# Editing an antibody against a P-II nitrogen regulator

The target is a bacterial P-II family nitrogen regulator.

Target sequence: MAVVLLAIVLGDSKGLEEILEGFLELGIQGATVLQAEGMGEFLSEEVPIFAGLRSLFPGRDGRHRLILSVTERTKAQEAVAIVERTVGPLDGRGAGIAFTLPVESLWGLAREL

Starting antibody Fv, numbered sequentially along each chain: VH: EVKLEESGGGLVQPGGSMKLSCAASGFNFKRRNMDWVRQSPEKGLEWVAEIANEARDNAIHYAESVKGRFTVSRDDSKSSVYLQMNSLRAEDTGIYYCSGLLSRYWGQGTLVTVSA VL: QVVLTQSPGIMSASPGEKVTITCSASSSGGLFYWFQQKPGTSPKLWIYSTSSLESGVPARFRGSGSGTSYSLTISRMEAEDAATYYCQQLLIYYSTFGGGTKLEIK

Computed backbone of the complex, before any changes:
């Protein structure tokens, strides 16, 4: 059974609670959520000549979210399906991005990840 | 405890109209997609329509077989979803269910019979 | 446009016999579920996420598959397993069901 690190980057926190509830409903019981800053948001906030372009970048309130979950590959694929059913297609309208990385070694497995 | 309860079914003539209701409780209704699914002996289970959660601005999608004749709506303040069925045909006869929480929960269904 | 082809439509099995029901999707993706339905009742979620058993489902049931090919297997048929089984594919905008398999006990 292949274990992967699932990473999901969302442009804002809209739908986050519904996504996490959907994960639990599919048996994905472990995820870490981090607040993150996107490149476009950083440039519009930290470089004054781009300040007028703030409306053109995703994550308008600085609330990009990164969801990390170590899970089985098939569960990760289904987790992405949950995300898209909640916020819409990831490759449309800049809702976010998702990807997996294979996990070579795992320590500290929580019960029922 | 999640509960879904359909109502509004009955006998109707071809070309007629009928509105079904589904009352939901036990979960955060506005955050969840809701679906209508129907069942007949000839076709088994058939997905009819979805009305999406608040995060997707309650976007609506229909099965091709009902598009243009059926309208789904929701009232989040009443935790209810509705199915307005117009221009009914014999092949629309069946038991109509609402379902939610990724198809985990279903109501008992309400029978719609379209017959002359 | 998405079609689930479920096979067989009807089958009988003796107690203790292995049963396999298949479901083939016209396109991959989404979530795959199985439902059990007995006469006079609503469909019950039986297997979710391809292979996970819903609470209360006997361990003799198994779900498997990937891509466009999925199956439900009962390792040893019991009388209580006689029912109609449906597969479902949940996609972003649409959902579709297989045609159903009526499983009877001999």
């Amino acid at each position: 059974m292949a274990v992967v690190l699932l990473a999901i980057v969302l442009g804002d926190s809209k739908g986050l609670e519904e996504i996490l509830e959907g994960f639990l409903e599919l048996g994905i019981q472990g995820a870490t959520v981090l607040q993150a800053e996107g490149m476009g948001e950083f440039l519009s906030e930290e470089v004054p000549i781009f300040a007028g372009l703030r409306s053109l970048f995703p994550g308008r309130d600085g609330r990009h979210r990164l969801i990390l979950s170590v899970t089985e590959r098939t569960k990760a694929q289904e987790a992405v399906a949950i995300v898209e059913r909640t916020v819409g297609p990831l490759d449309g309208r800049g809702a976010g991005i998702a990807f997996t990385l294979p996990v070579e070694s795992l320590w500290g497995l929580a019960r029922e990840l | 405890e999640v509960k879904l309860e359909e109502s509004g079914g009955g006998l109707v003539q071809p070309g007629g109209s009928m509105k079904l209701s589904c009352a939901a409780s036990g979960f955060n209704f506005k955050r969840r997609n809701m679906d209508w699914v129907r069942q007949s002996p000839e076709k088994g289970l058939e997905w009819v329509a979805e009305i999406a959660n608040e995060a997707r601005d309650n976007a609506i999608h229909y099965a091709e077989s009902v598009k243009g004749r059926f309208t789904v709506s929701r009232d989040d303040s009443k935790s209810s979803v509705y199915l307005q069925m117009n221009s009914l045909r014999a092949e629309d006869t069946g038991i109509y269910y609402c379902s939610g929480l990724l198809s985990r929960y279903w109501g008992q269904g309400t029978l719609v019979t379209v017959s002359a | 446009q998405v079609v689930l082809t479920q096979s067989p439509g009807i089958m009988s099995a003796s107690p203790g016999e292995k049963v396999t029901i298949t479901c083939s999707a016209s396109s991959s993706g989404g979530l795959f579920y199985w439902f059990q339905q007995k006469p006079g009742t609503s469909p019950k979620l039986w297997i979710y996420s391809t292979s996970s058993l819903e609470s209360g489902v006997p361990a003799r049931f198994r779900g498997s598959g990937s891509g466009t090919s999925y199956s439900l297997t009962i390792s040893r048929m019991e009388a209580e397993d006689a029912a109609t089984y449906y597969c479902q594919q949940l996609l972003i905008y649409y959902s579709t069901f297989g045609g159903g398999t009526k499983l009877e006990i001999k």

All structures and binding effects here are computed, not measured.

## 1. VH R56K

What is your call on VH R56K: keep, cut or indifferent? Cut; predicted binding worsens. In CDR-H2, the arginine hydrogen-bonds to the backbone of target R85 and rests against target T86 and V87, at the end of a helix. With lysine, the antibody cannot be placed reliably. Both residues are positive, so arginine's broad, flat guanidinium group probably matters beyond its charge.

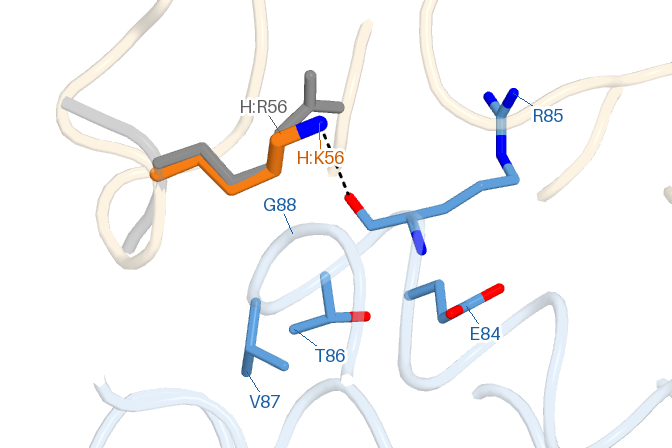
VH R56K near target E84 through G88, with the old side chain gray, the new one orange and target residues blue. Dashes in these pictures mark polar contacts in a single prediction; the text counts only contacts that most of the models share.

## 2. VL G30S

How would binding shift if the antibody took on VL G30S? It would probably not shift. This CDR-L1 glycine only grazes target E78 and A81, while serine lies against target Q77 and E78. A small polar side chain seems to fit here without adding much, and we retain glycine.

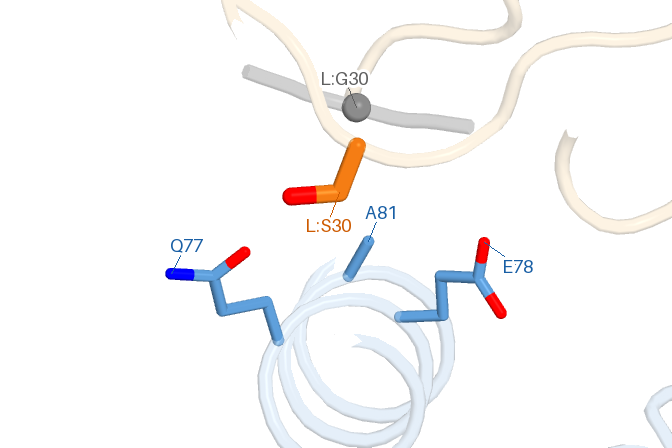
VL G30S beside target Q77, E78 and A81.

## 3. VH L102K

Should we expect VH L102K to boost binding? No, expect about the same. In CDR-H3, lysine trades leucine's hydrophobic contact with target I82 for a salt bridge to target E25. Other contacts appear, including a salt bridge from VH R31 to target E18, but VH R32 and R104 both lose hold of target E25. The gains and losses may cancel, and leucine stays.

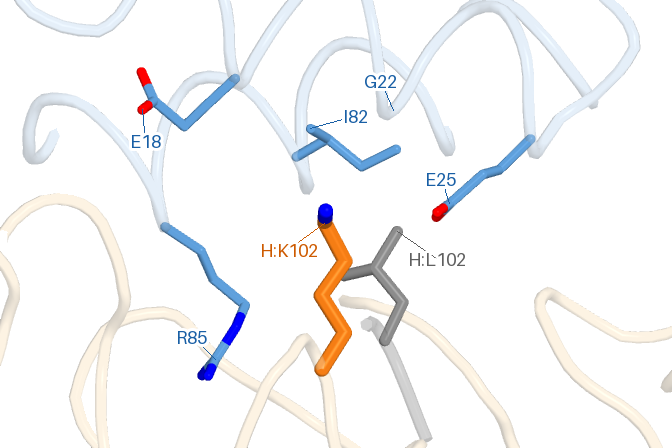
VH L102K among target E18, G22, E25, I82 and R85.

## 4. VL L31T

Would you keep VL L31T, cut it or shrug? Cut it; the model expects weaker binding. This CDR-L1 leucine spans two target helices, touching L26 on one and E78 and A81 on the other. The threonine candidate has no dependable binding arrangement. Being shorter and more polar, threonine probably cannot cover that partly hydrophobic patch.

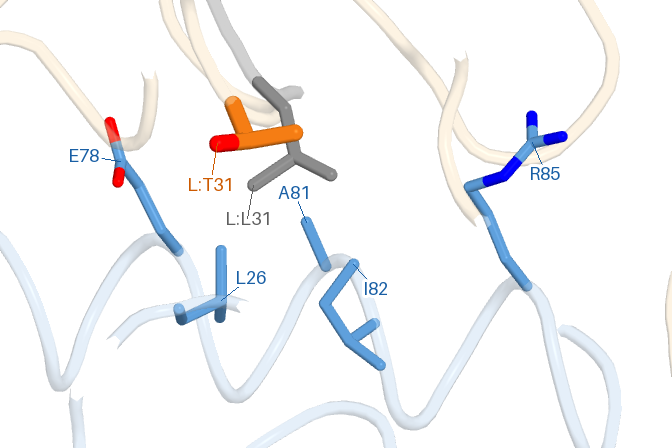
VL L31T with target L26, E78, A81, I82 and R85.

## 5. VH L101H

What would VH L101H do to binding? Probably very little. The CDR-H3 leucine hardly reaches target E25, whereas histidine leans on it and forms a hydrogen bond. VH R104 swaps its bond to that glutamate's backbone for a salt bridge, while the bridge from VH R32 disappears. Target E25 seems merely to change partners, and we leave the edit behind.

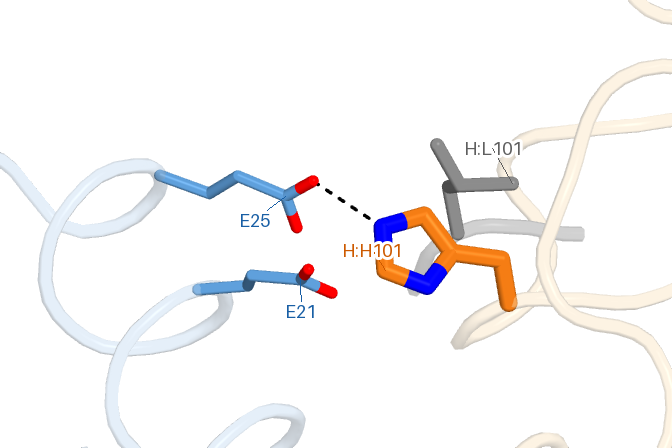
VH L101H near target E21 and E25.

## 6. VH D35V

Is VH D35V likely to strengthen binding? No, expect a decline. This CDR-H1 aspartate makes only marginal contact with target R85, yet with valine the model finds no convincing complex. So slight a contact does not explain the result. The negative charge may favor the nearby arginine, or the aspartate may support the antibody's own loops.

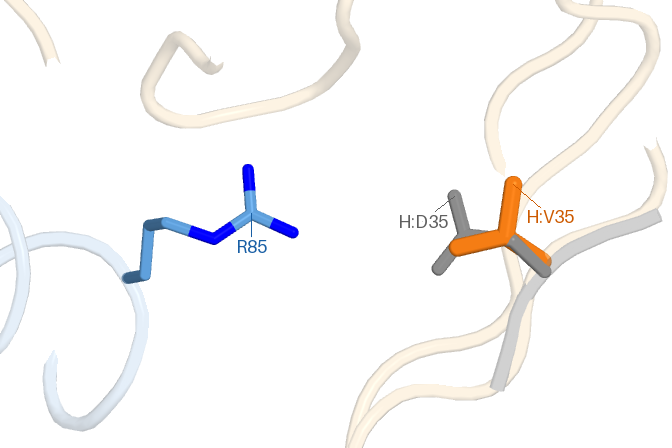
VH D35V near target R85.

## 7. VL L90F

Keep, cut or indifferent on VL L90F? Cut; binding is predicted to suffer. The CDR-L3 leucine sits against target R85, whose long side chain offers a nonpolar surface as well as a charge. Phenylalanine leaves the antibody's placement uncertain. It is also hydrophobic, so the likely difficulty is the size and shape of its ring.

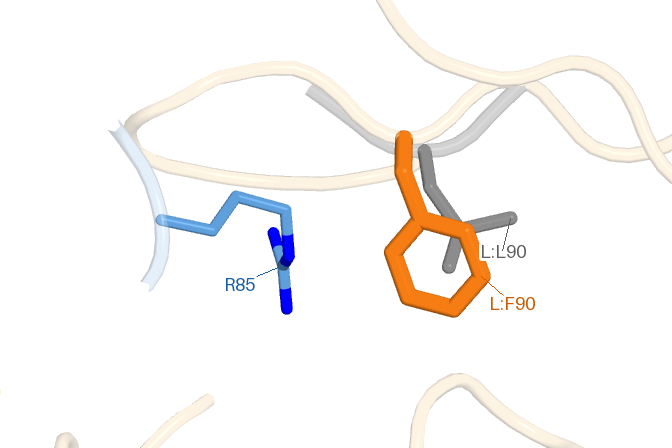
VL L90F beside target R85.

## 8. VH N33W

How would binding respond to VH N33W? It would probably strengthen, and by a lot. The CDR-H1 asparagine hydrogen-bonds to the backbone of target R85; tryptophan instead lays its ring against that residue. Aromatic faces pair well with arginine, which may explain part of the gain.

The whole antibody also shifts. VH N28 gains a hydrogen bond to target E21, and VH L101 settles against target E25 and L26. Meanwhile VH A55 leaves target K14, and VH R56 and R104 lose their bonds to the backbone of target R85 and E25, respectively. This candidate becomes the best design so far, and we carry W33 forward.

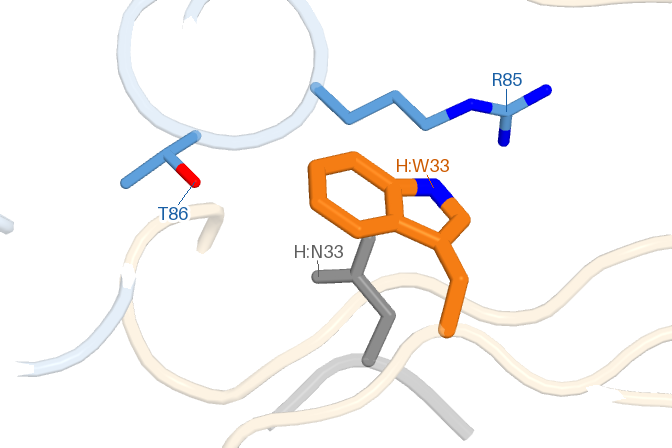
VH N33W beside target R85 and T86.

## 9. VH L102F

Should we expect a boost from VH L102F? No, a decline is likely. After the shift, this leucine nestles against target E78, A81, I82 and R85. Phenylalanine exchanges E78 for target L26, but VH R56 loses contact with target T86, and the VL L91 backbone loses its hydrogen bond to target R85. Flexible lysine was tolerated in the earlier arrangement, so the rigid ring may be displacing its neighbors. Leucine stays.

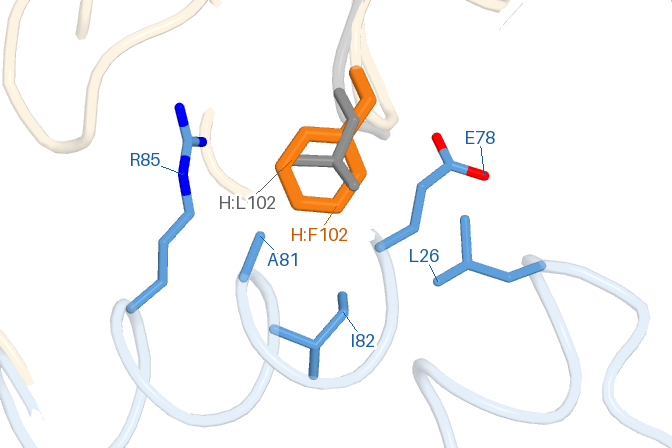
VH L102F among target L26, E78, A81, I82 and R85.

## 10. VH F27V

What is your verdict on VH F27V? Indifferent; computed binding is flat. At this CDR-H1 position, both side chains only brush target E25. Elsewhere, VL Y33 gains contact with target E78, while VH N28 loses its hydrogen bond to target E21. A smaller hydrophobic residue appears sufficient but no better, so phenylalanine remains.

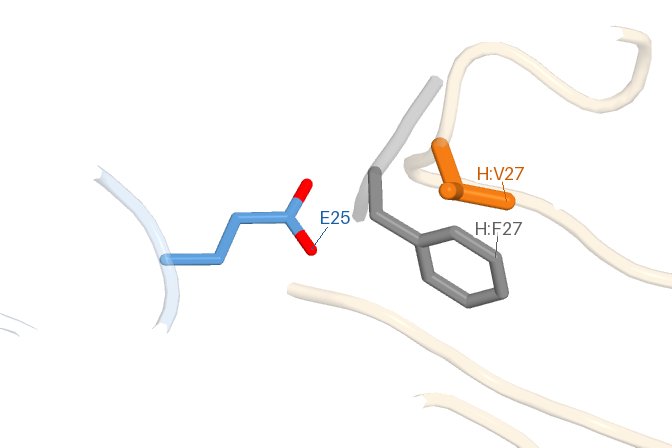
VH F27V near target E25.

## 11. VH R31F

Which way would binding move with VH R31F? It would probably strengthen. The CDR-H1 arginine lies along target E17, E18 and E21, with salt bridges to E17 and E21. Phenylalanine gives up the bridges but covers the same residues. VH Y105 gains a hydrogen bond to target E25, VH R104 meets target L26, and VL Y33 reaches target E78 as VL L31 leaves it.

Exposed salt bridges often contribute little, since water competes for both charges. A ring over the glutamates' nonpolar stems may serve better. F31 joins W33 in the best design so far.

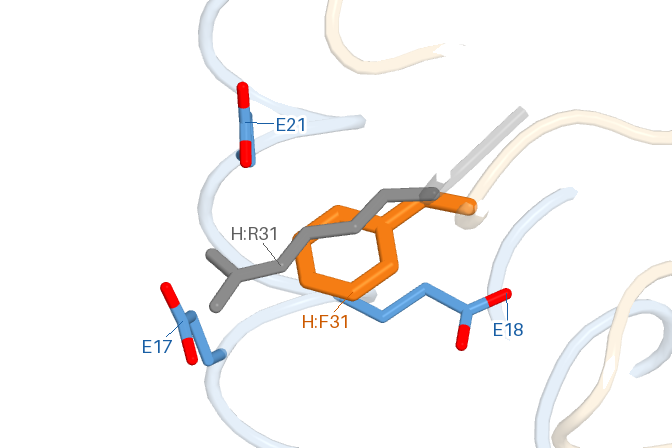
VH R31F against target E17, E18 and E21.

## 12. VH F27S

Will VH F27S improve binding? No, expect it to weaken. Serine hydrogen-bonds to target E25, which phenylalanine scarcely touched, and VH E50 gains a salt bridge to target R85. However, VH R32 and N53 lose their hydrogen bonds to target E18, and VH N28 loses its close fit against target E21. Since valine was tolerated, position 27 may need hydrophobic bulk to brace CDR-H1. We drop the edit.

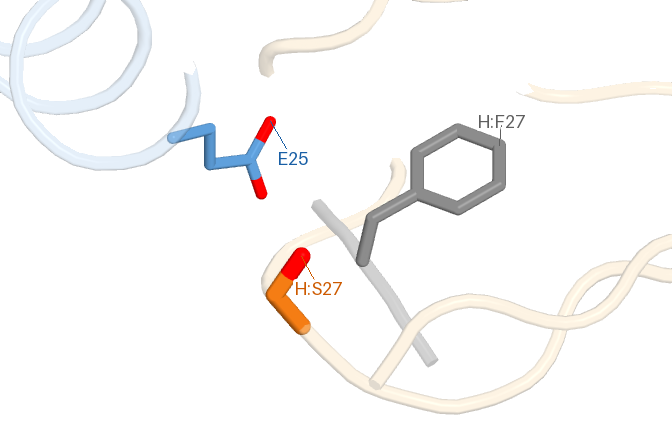
VH F27S near target E25.

## 13. VL S51R

Does VL S51R earn a keep, a cut or a shrug? A shrug; predicted binding holds level. The CDR-L2 serine skims target R73 and T74, while arginine rests on T74 without forming a salt bridge. VL L31 regains target E78, but VH Y105 loses its bond to target E25 and VH R104 leaves target L26. The longer side chain seems only to redistribute contacts, so serine stays.

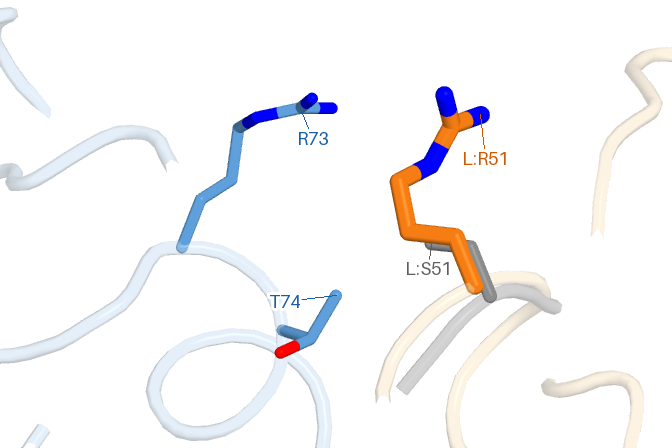
VL S51R beside target R73 and T74.

## 14. VH F31W

How would binding change under VH F31W? It would probably hold steady. Tryptophan covers target E17, E18 and E21 just as phenylalanine does, although VH N28 fits less closely against target E21 and VH R32 loses its bond to the backbone of target E18. Either ring appears to suit this surface, and we stay with phenylalanine.

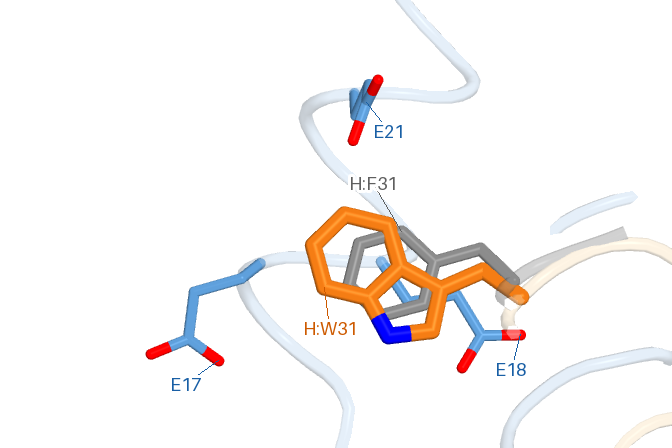
VH F31W against target E17, E18 and E21.

## 15. VH A55P

Can we expect a gain from VH A55P? No, expect little change. In CDR-H2, proline presses against target E18 and T86, which alanine only grazes, but VH N53 loses its hydrogen bond to target E18. The closer fit plausibly just offsets that loss, and alanine remains.

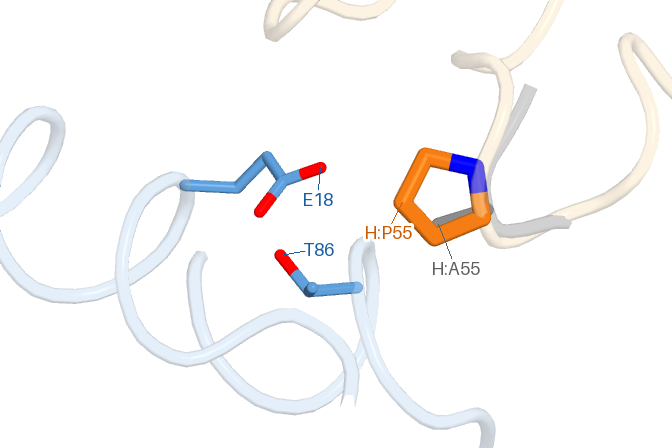
VH A55P near target E18 and T86.

## 16. VH N28K

Keep, cut or indifferent for VH N28K? Indifferent; modelled binding is flat. The CDR-H1 asparagine both touches and hydrogen-bonds to target E21. Lysine preserves the contact but loses the bond, and forms no salt bridge despite its charge. That hydrogen bond seems dispensable, though lysine offers no reason to switch.

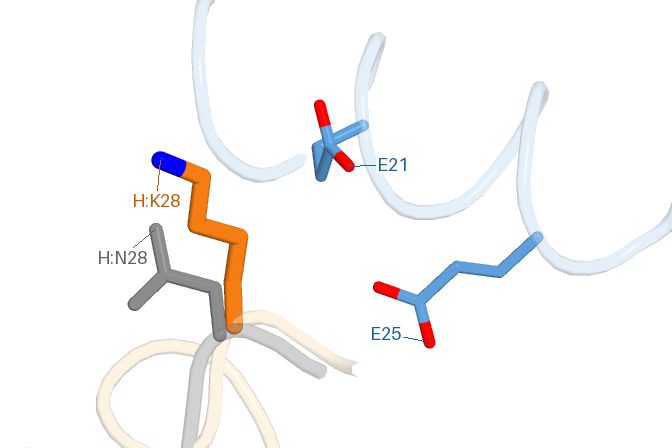
VH N28K near target E21 and E25.

## What does this target want from a binder?

The best design overall carries VH R31F + N33W. It is predicted to bind far better than the start, with moderate confidence in the modelled interface.

Final sequence: VH: EVKLEESGGGLVQPGGSMKLSCAASGFNFKFRWMDWVRQSPEKGLEWVAEIANEARDNAIHYAESVKGRFTVSRDDSKSSVYLQMNSLRAEDTGIYYCSGLLSRYWGQGTLVTVSA VL: QVVLTQSPGIMSASPGEKVTITCSASSSGGLFYWFQQKPGTSPKLWIYSTSSLESGVPARFRGSGSGTSYSLTISRMEAEDAATYYCQQLLIYYSTFGGGTKLEIK

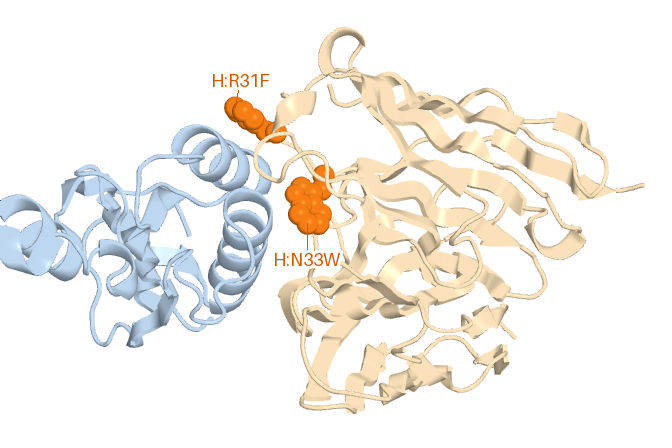
The final complex, with the target pale blue, the antibody pale orange and side chains that differ from the start as orange spheres.

The predictions favor aromatic side chains at two CDR-H1 positions: tryptophan at VH 33 against target R85, and phenylalanine or tryptophan at VH 31 over target E17, E18 and E21. They favor leucine over phenylalanine at VH 102, which meets target L26, A81 and I82 between the helices, and arginine over lysine at VH 56, along target R85 through G88. VH 27 appears to need a hydrophobic residue. Around this core, the final model has VH N53 and Y105 hydrogen-bonding to target E18 and E25, and VH R104, VL Y33 and VL S49 holding target E78.

The predictions also argue for preserving VH D35, VL L31 and VL L90, though each was tested with just one replacement, before the antibody shifted. Avoid assuming that an acidic surface calls for more positive charge, or that a new hydrogen bond is a net gain. Here such additions bring no predicted benefit, and they often come with the loss of contacts nearby.